User: The target is an RNA methyltransferase from a Deltaproteobacteria bacterium, possibly a single domain of it: MKFFVALVHYPVYNRTGEVVATAITNLDVHDLARATLTYGGEAVFMVTPLERQRWLLERIIEHWQVGHGAQTHPNRKEALSRVLAVESLEEARSMVEELCGRPPLCIGTTARNRPRAVGYQELRQKMGSGGVYLILFGTGWGLTDETLDSCDLVLEPISGVGKYNHLSVRSAAAVILDRLFGRG

The starting design is a 67-residue minibinder: SQEEKFKAYFLKVIDKINATVGNYEKEEDKVAYIEDYIYETGGDKFSKAELAELIEMAKLWISFNYN

The predicted pose of the binder on its target:
Amino acid sequence: MKFFVALVHYPVYNRTGEVVATAITNLDVHDLARATLTYGGEAVFMVTPLERQRWLLERIIEHWQVGHGAQTHPNRKEALSRVLAVESLEEARSMVEELCGRPPLCIGTTARNRPRAVGYQELRQKMGSGGVYLILFGTGWGLTDETLDSCDLVLEPISGVGKYNHLSVRSAAAVILDRLFGRG
Amino acid sequence: SQEEKFKAYFLKVIDKINATVGNYEKEEDKVAYIEDYIYETGGDKFSKAELAELIEMAKLWISFNYN
């Protein structure tokens, strides 16, 4: 079994339900890269149509691979080596197919309740049989309904002990990856 | 091309950040210096929207490498 993570910056919702593009942030990149590496994921795609942001992220990664950052922060260097900037989810899917010889099964995540969402136990059992997976996380206020409809599966929301369900994407990714791939 | 000019200019901004960041302890002071640099050196070369974007890109570079 192989898995990849995609952090989607467009299309996503803002607080008022508008479709927006969010900016790449250092906290999201570092935290998702570290979480993905911790659970044995292959790569993290930073998905954005904003070419200048992809270009800048590539310069930052390069700086950490060969520059002063590489010499002073080896753990950050290793995590950033798993980050790839892509224009779209279609490009992410294509890169997974090239790397793995087959297209991934795409799994959407959301804080919203949706009909036909899959539970964690069912998904863990499916993944235990092998395959290649791409797990989508949305920045801002989450993946659009159109994006979730395009996924092969949509994972049920994280349930806590109460009605509060507003984790940051960094926290949600850590929880979801641990529930899917953690030993516990 | 205009895109090539934008990127070449931003590479110079990166060099300036890396050369001067050590003069300031606080991230906000690093950012304030680079904002002034971008307005002074890029103000007649780029649109208002492009200058705002260069500043946001500079902030991201600083936060990744010098926070």
């Amino acid at each position: 079994m192989k898995f990849f993570v995609a952090l989607v910056h467009y299309p996503v919702y803002n607080r008022t339900g508008e479709v927006v593009a969010t900016a790449i942030t250092n906290l999201d990149v570092h935290d998702l890269a570290r979480a993905t590496l911790t659970y044995g994921g292959e790569a993290v795609f930073m998905v954005t149509p904003l070419e200048r942001q992809r270009w800048l992220l590539e310069r930052i990664i390069e700086h950490w691979q060969v520059g002063h950052g590489a010499q002073t922060h080896p753990n950050r260097k290793e995590a950033l080596s798993r980050v790839l900037a892509v224009e779209s989810l279609e490009e992410a899917r294509s890169m997974v197919e090239e790397l793995c010889g087959r297209p991934p099964l795409c799994i959407g995540t959301t804080a919203r309740n949706r009909p036909r969402a899959v539970g964690y136990q069912e998904l863990r059992q499916k993944m235990g049989s092998g395959g290649v997976y791409l797990i989508l996380f949305g920045t801002g206020w989450g993946l659009t309904d159109e994006t979730l409809d395009s996924c092969d599966l949509v994972l049920e929301p994280i349930s806590g002990v109460g009605k509060y369900n507003h984790l940051s994407v960094r926290s949600a990714a850590a929880v979801i990856l641990d529930r899917l791939f953690g030993r516990g | 091309s205009q895109e090539e000019k934008f990127k070449a200019y931003f590479l110079k901004v990166i060099d300036k950040i890396n050369a001067t960041v050590g003069n300031y302890e606080k991230e906000e002071d690093k950012v304030a210096y680079i904002e002034d640099y971008i307005y002074e050196t890029g103000g007649d070369k780029f649109s208002k929207a492009e200058l705002a974007e260069l500043i946001e890109m500079a902030k991201l570079w600083i936060s990744f490498n010098y926070n």

Where do they meet?

Expert: The binder's first and third helices face a mostly helical site, comprising the target's Ile24 to Asn26, Val29, His30, and the stretch from Glu51 to Trp64. All structures and binding effects here are computed predictions and may be mistaken. Each variant carries substitutions in the binder and is compared with the parent sequence, the best design so far.

User: With alanine in place of both Phe6 and Phe10, is the variant predicted to bind less or more avidly than the parent sequence?

Expert: Far less avidly. In the parent's first helix, Phe6 rests against the target's Arg52, and Phe10 against its Trp55 and Leu56. The variant has no reliable docked arrangement, perhaps because alanines leave those surfaces uncovered.

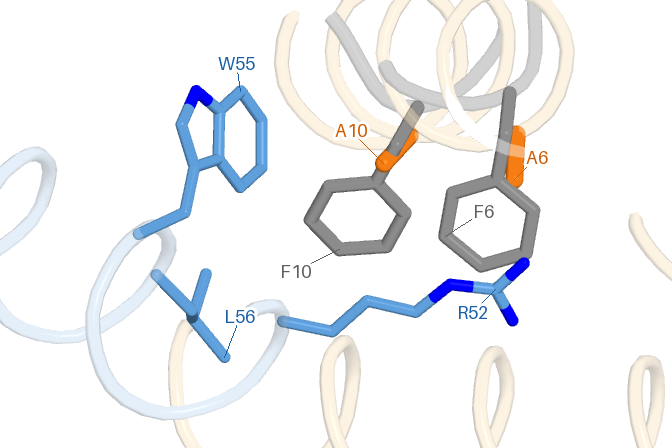
Alanines replace Phe6 and Phe10 near the target's Arg52, Trp55 and Leu56, with old side chains gray, new ones orange and target residues blue. Each close-up shows one of several predicted models, with close polar atoms joined by dashes; the description keeps to bonds found in a majority of the models.

User: Is binding predicted to improve with asparagine in place of Glu3 and glutamine in place of Lys7?

Expert: No, it is much worse. Binder Glu3 forms a salt bridge with target Arg52, despite sitting near the like-charged Glu51, which pairs with binder Lys7. Asn3 hydrogen-bonds to both target residues and Gln7 keeps Lys7's contact with target Trp55, but neutral amides apparently cannot replace the charge pairing.

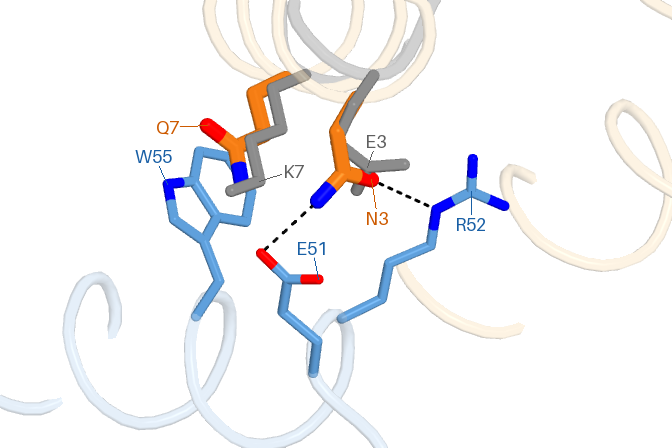
Asparagine replaces Glu3 and glutamine replaces Lys7 near target Glu51, Arg52 and Trp55.

User: With valine in place of Thr20 and leucine in place of Tyr39, is the variant expected to bind less well?

Expert: No, about as well. These positions, in the first and second helices, make no lasting target contact before or after. The substitutions are not kept.

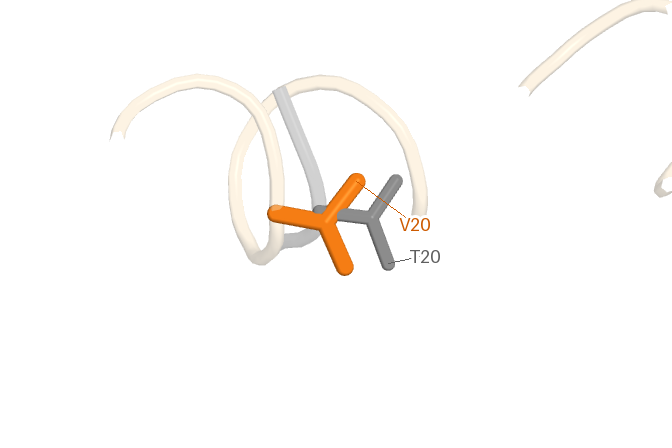
Valine replaces Thr20, with no target residue close enough to show.

User: Judge the variant with tyrosine in place of Phe64: does predicted binding drop?

Expert: Yes, it drops. Phe64, in the third helix, nestles among the target's Thr25, Asn26, Val29, His30 and Ile60. Tyrosine loses Thr25 and His30 while reaching the target's Trp64, Arg76 and Leu80, suggesting that the added hydroxyl displaces the ring.

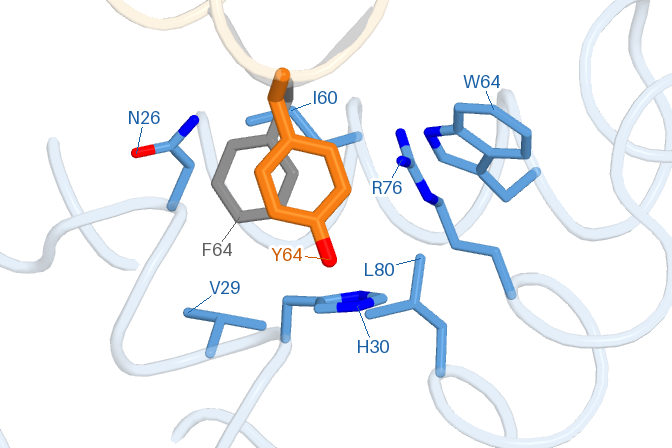
Tyrosine replaces Phe64 among target Asn26, Val29, His30, Ile60, Trp64, Arg76 and Leu80.

User: True or false: methionine in place of Phe6, with lysine in place of Glu53, would boost predicted affinity.

Expert: False; it falls sharply. Both original residues touch target Arg52, with Glu53 forming a salt bridge from the third helix. No dependable complex emerges. Lysine could repel the arginine, though the lost ring may also matter.

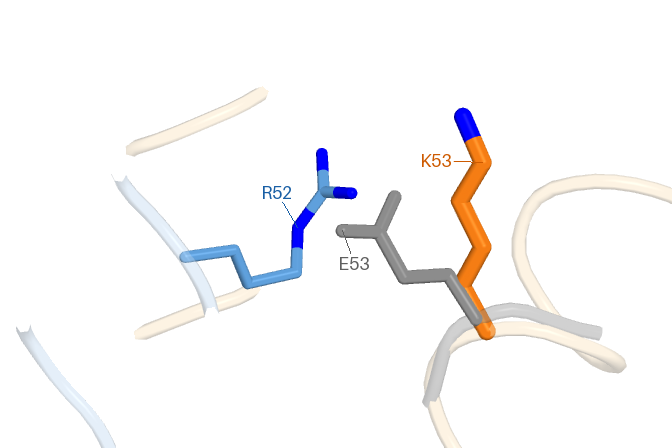
Lysine replaces Glu53 near target Arg52.

User: Does aspartate in place of Phe6 make the modelled binding less or more avid?

Expert: Far less avid. Aspartate gains a salt bridge to target Arg52, but the ring's packing disappears, as does binder Ser63's backbone hydrogen bond to target Asn26. A broad face against the arginine seems more valuable here than another charge.

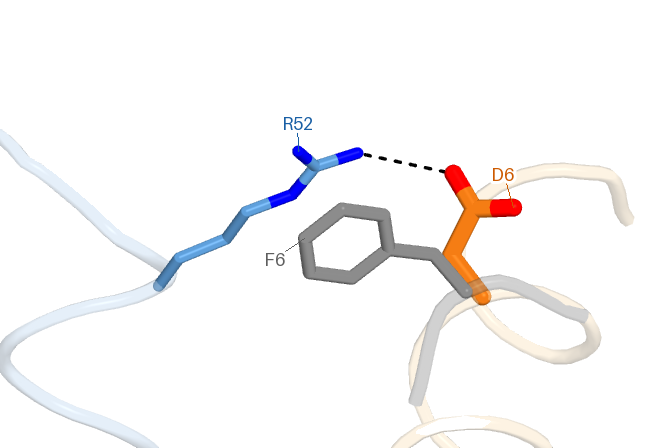
Aspartate replaces Phe6 beside target Arg52.

User: Is the binder expected to do better with alanine in place of Lys7 and isoleucine in place of Phe10?

Expert: No, far worse, and its placement becomes uncertain. Alanine cannot reproduce Lys7's salt bridge to target Glu51, and branched isoleucine may fit poorly against target Trp55 and Leu56. Either could be responsible.

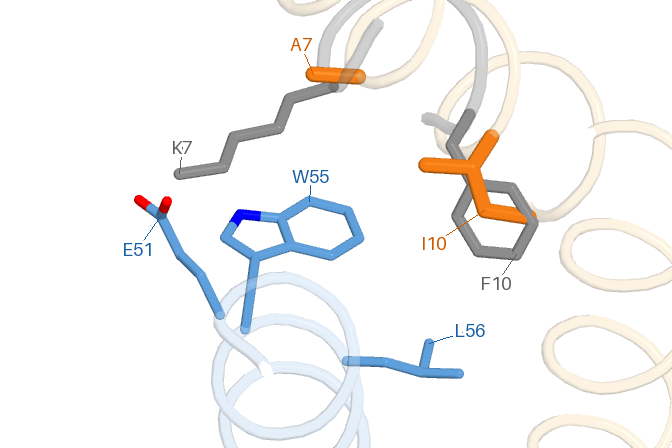
Alanine replaces Lys7 and isoleucine replaces Phe10 near target Glu51, Trp55 and Leu56.

User: With serine in place of both Met57 and Phe64, is the variant predicted to bind less well?

Expert: Yes, much less well. Met57, in the third helix, lies against target Trp55 and Leu56, whereas Ser57 only grazes Leu56. Of the ring's packing partners, Ser64 keeps just target Ile60. Its new backbone hydrogen bond to target Trp64 probably cannot repay so much lost hydrophobic contact.

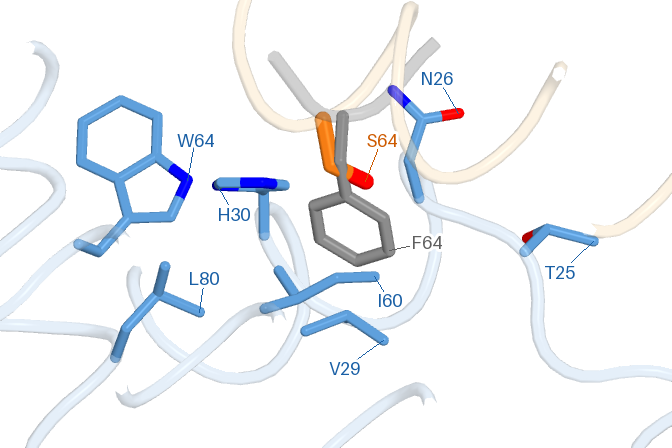
Serine replaces Phe64 near target Thr25, Asn26, Val29, His30, Ile60 and Trp64.

User: Judge methionine in place of Phe6 together with tyrosine in place of Phe64: does computed binding drop?

Expert: Yes, steeply. The parent's rings meet target Arg52 and the pocket around target Val29, but this variant finds no convincing position. Tyr64 is already unfavorable alone, and Met6 may add to the damage.

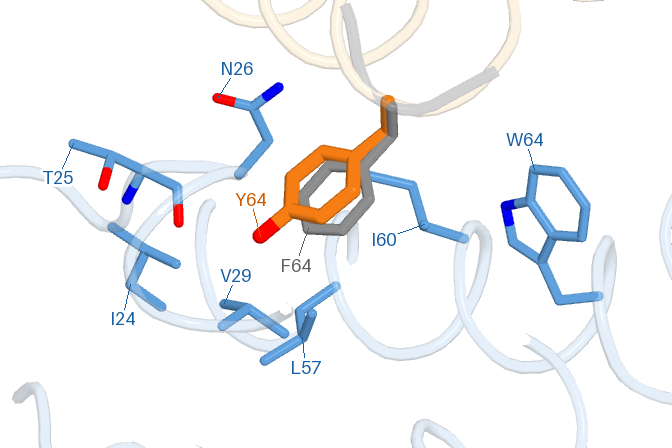
Tyrosine replaces Phe64 near target Thr25, Asn26, Val29, Ile60 and Trp64.

User: True or false: leucine in place of Glu53 would raise predicted affinity.

Expert: False; it goes down greatly. Leucine still touches target Arg52 but cannot form the salt bridge, so the charge appears important. Farther along, binder Leu60 loses target Thr25, and binder Ser63 loses its hydrogen bond to target Asn26.

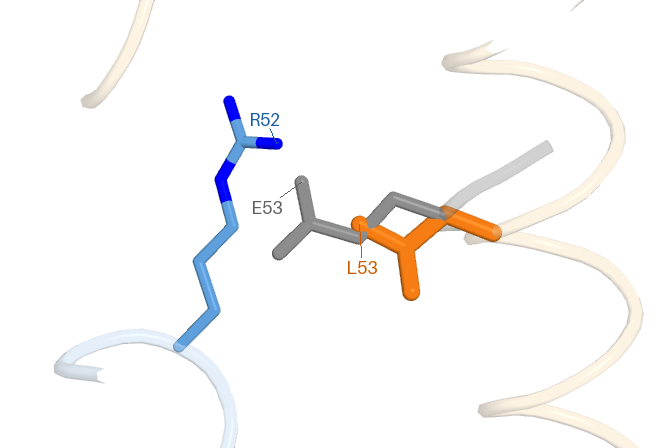
Leucine replaces Glu53 beside target Arg52.

User: With tyrosine in place of Phe10, is the variant expected to bind less or more avidly?

Expert: Far less avidly. Both rings contact target Trp55 and Leu56, so the contacts do not explain the loss. Possibly the hydroxyl is poorly accommodated in these nonpolar surroundings.

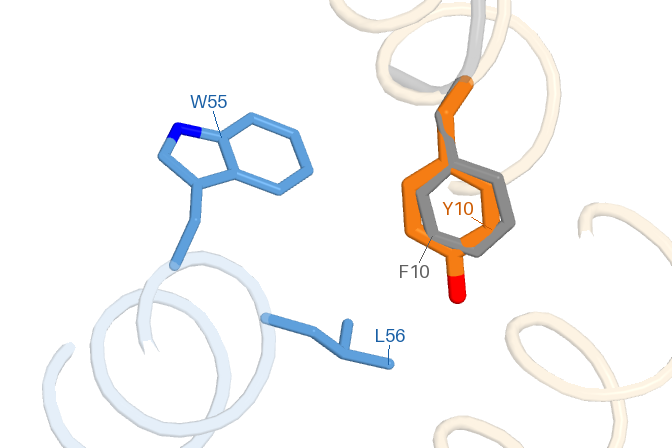
Tyrosine replaces Phe10 against target Trp55 and Leu56.

User: Does the binder bind better in the predictions with leucine in place of Trp61?

Expert: No, about the same. Trp61, in the third helix, spans the target's Arg59, Ile60 and His63, while leucine reaches only Ile60. Gains elsewhere may compensate, including a backbone hydrogen bond from binder Asn67 to target Arg76. The starting design remains the parent.

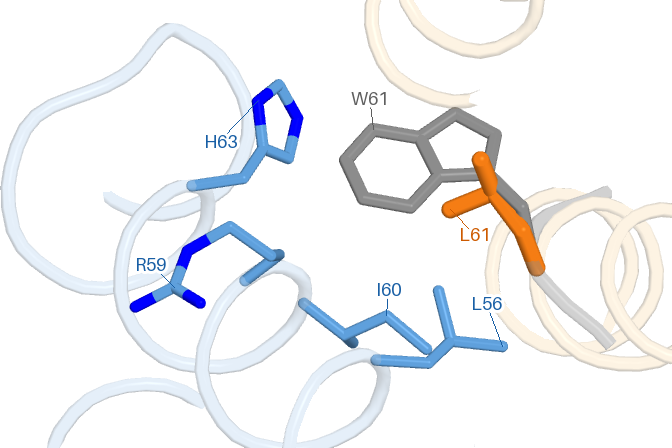
Leucine replaces Trp61 near target Leu56, Arg59, Ile60 and His63.

User: Is the variant with phenylalanine in place of Asn65 predicted to bind less well?

Expert: No, it binds better. Asn65, late in the third helix, touches target His63 and hydrogen-bonds to target Trp64. Phenylalanine gives up that bond and packs against both rings, which plausibly suits these aromatic neighbors. Binder Phe64 also gains contact with target Trp64. This variant becomes the parent sequence.

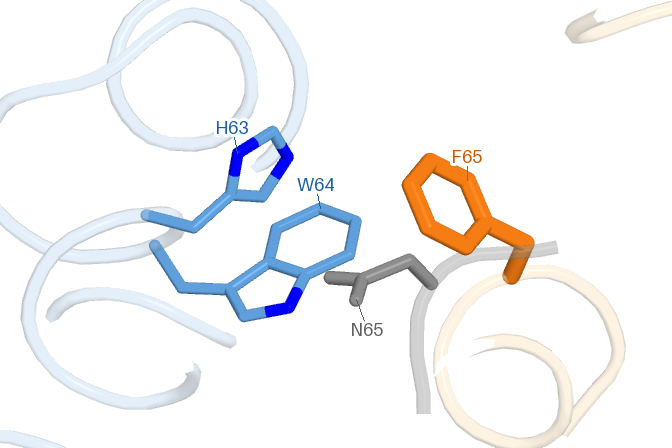
Phenylalanine replaces Asn65 beside target His63 and Trp64.

User: Judge alanine in place of Glu3 with arginine in place of Asn67: does modelled binding drop?

Expert: Yes, it drops. At the binder's tail, Arg67 keeps the backbone hydrogen bond to target Arg76 and adds contact with target Leu27. Ala3, however, only brushes target Arg52. The missing salt bridge is a plausible cause, though neither substitution is tested alone.

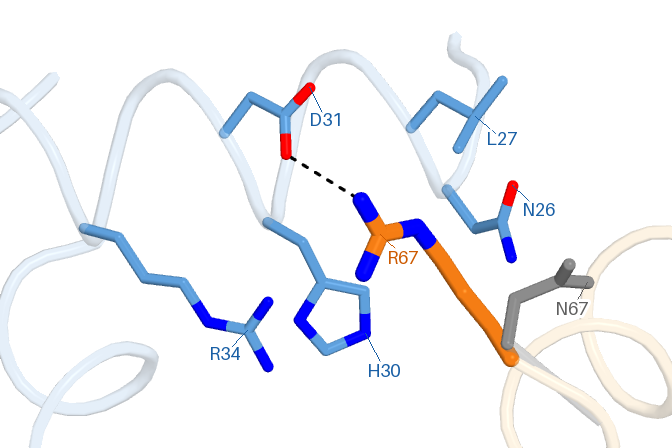
Arginine replaces Asn67 near target Asn26, Leu27, His30, Asp31 and Arg34.

User: True or false: leucine in place of Phe6, with alanine in place of Leu60, would increase predicted affinity.

Expert: False; it decreases sharply. Leu6 still meets target Arg52. In the third helix, Leu60 fills the space among the target's Ile24, Thr25, Asn26, Leu56 and Ile60, whereas alanine scarcely reaches Leu56. That gap probably hurts, and losing the Phe6 ring may too.

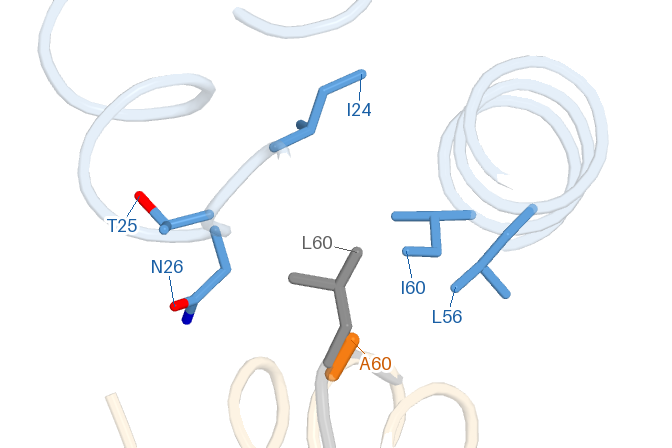
Alanine replaces Leu60 near target Ile24, Thr25, Asn26, Leu56 and Ile60.

User: Does tyrosine in place of Asn18 give less or more avid binding in the model?

Expert: Far less avid. Asn18, in the first helix, only skims target His63. Tyrosine lies against target His63 and His68, but binder Phe65 loses target Trp64. The added bulk may disturb a more useful contact.

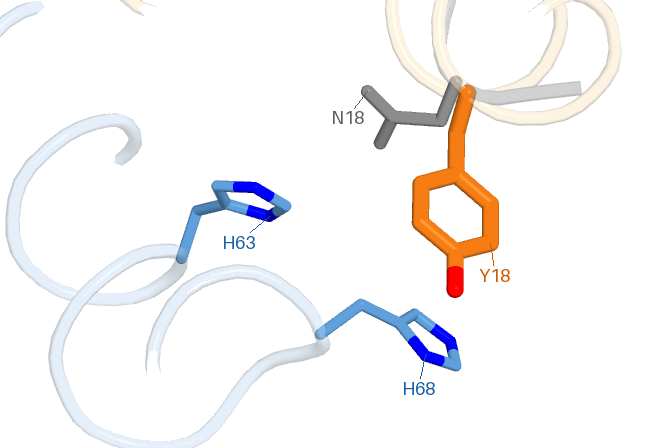
Tyrosine replaces Asn18 beside target His63 and His68.

User: Is predicted binding better with methionine in place of Phe10 and tyrosine in place of Glu27?

Expert: Yes, better. Met10 retains target Trp55 but loses Leu56, while position 27, in the second helix, has no persistent target contact either way. Binder Met57 gains target Arg52 and binder Phe65 gains target Ile60, although binder Phe64 loses target Arg76 and Leu80. Flexible methionine may let the helices resettle, but the credit cannot be divided. Both substitutions join Phe65 in the parent sequence.

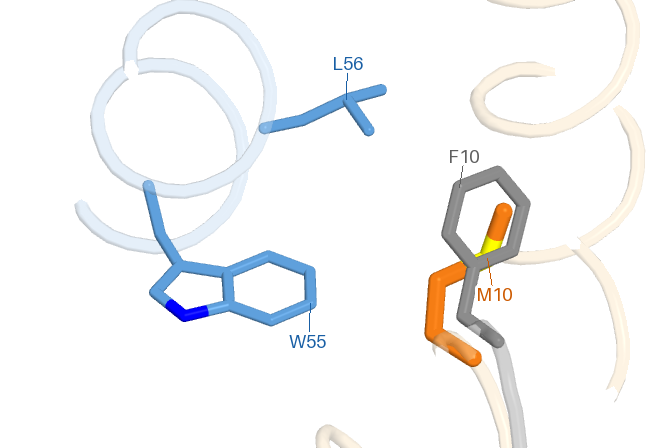
Methionine replaces Phe10 near target Trp55 and Leu56.

User: With tryptophan in place of Asn18 and leucine in place of Phe64, is the variant expected to bind less well?

Expert: Yes, far less well. Trp18 reaches target His63 and His68, as tyrosine does. Leu64 keeps target Ile60 and Trp64 but loses Asn26, Val29 and His30, and binder Phe65 loses target Ile60. Crowding at 18 and an underfilled pocket at 64 could both contribute.

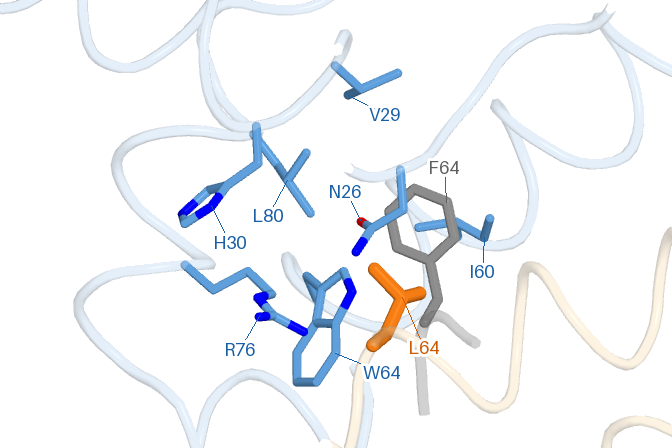
Leucine replaces Phe64 near target Asn26, Val29, His30, Ile60 and Trp64.

User: Which design is best overall?

Expert: The one carrying Met10, Tyr27 and Phe65, which has a confidently modelled interface and is predicted to bind far better than the starting design: SQEEKFKAYMLKVIDKINATVGNYEKYEDKVAYIEDYIYETGGDKFSKAELAELIEMAKLWISFFYN

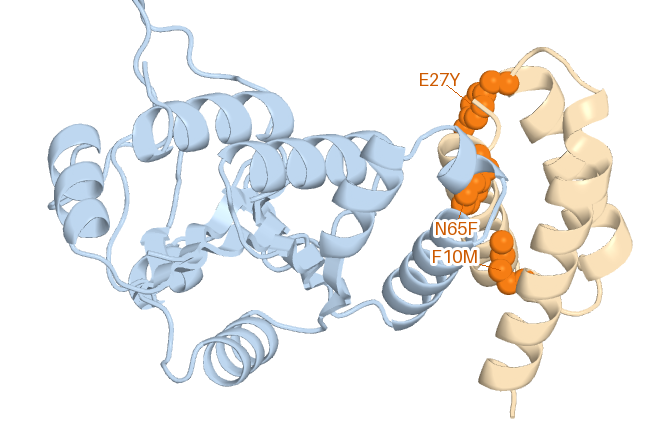
The final complex shows the target in pale blue, the binder in pale orange, and side chains that differ from the start as orange spheres.

User: What does this target want from a binder?

Expert: The predictions favor complementary charges beside a well-filled hydrophobic surface. Target Arg52 suits glutamates at binder positions 3 and 53, joined by binder Glu50 in the final design, plus phenylalanine at 6. Target Glu51 pairs with binder Lys7.

The binder's nonpolar Met10, Leu11 and Met57 cover target Trp55, while its Leu60 and Phe64 fill the region between target Ile24, Val29 and Ile60. Phenylalanine at 65 is favored against target His63 and Trp64, the only gain traced to a single substitution. Position 61 tolerates tryptophan or leucine.

The predictions argue against removing the salt bridges, replacing Phe6, putting tyrosine at 10 or 64, and adding a large ring at 18. Shrinking positions 57, 60 or 64 also looks unfavorable, though that evidence comes from paired substitutions.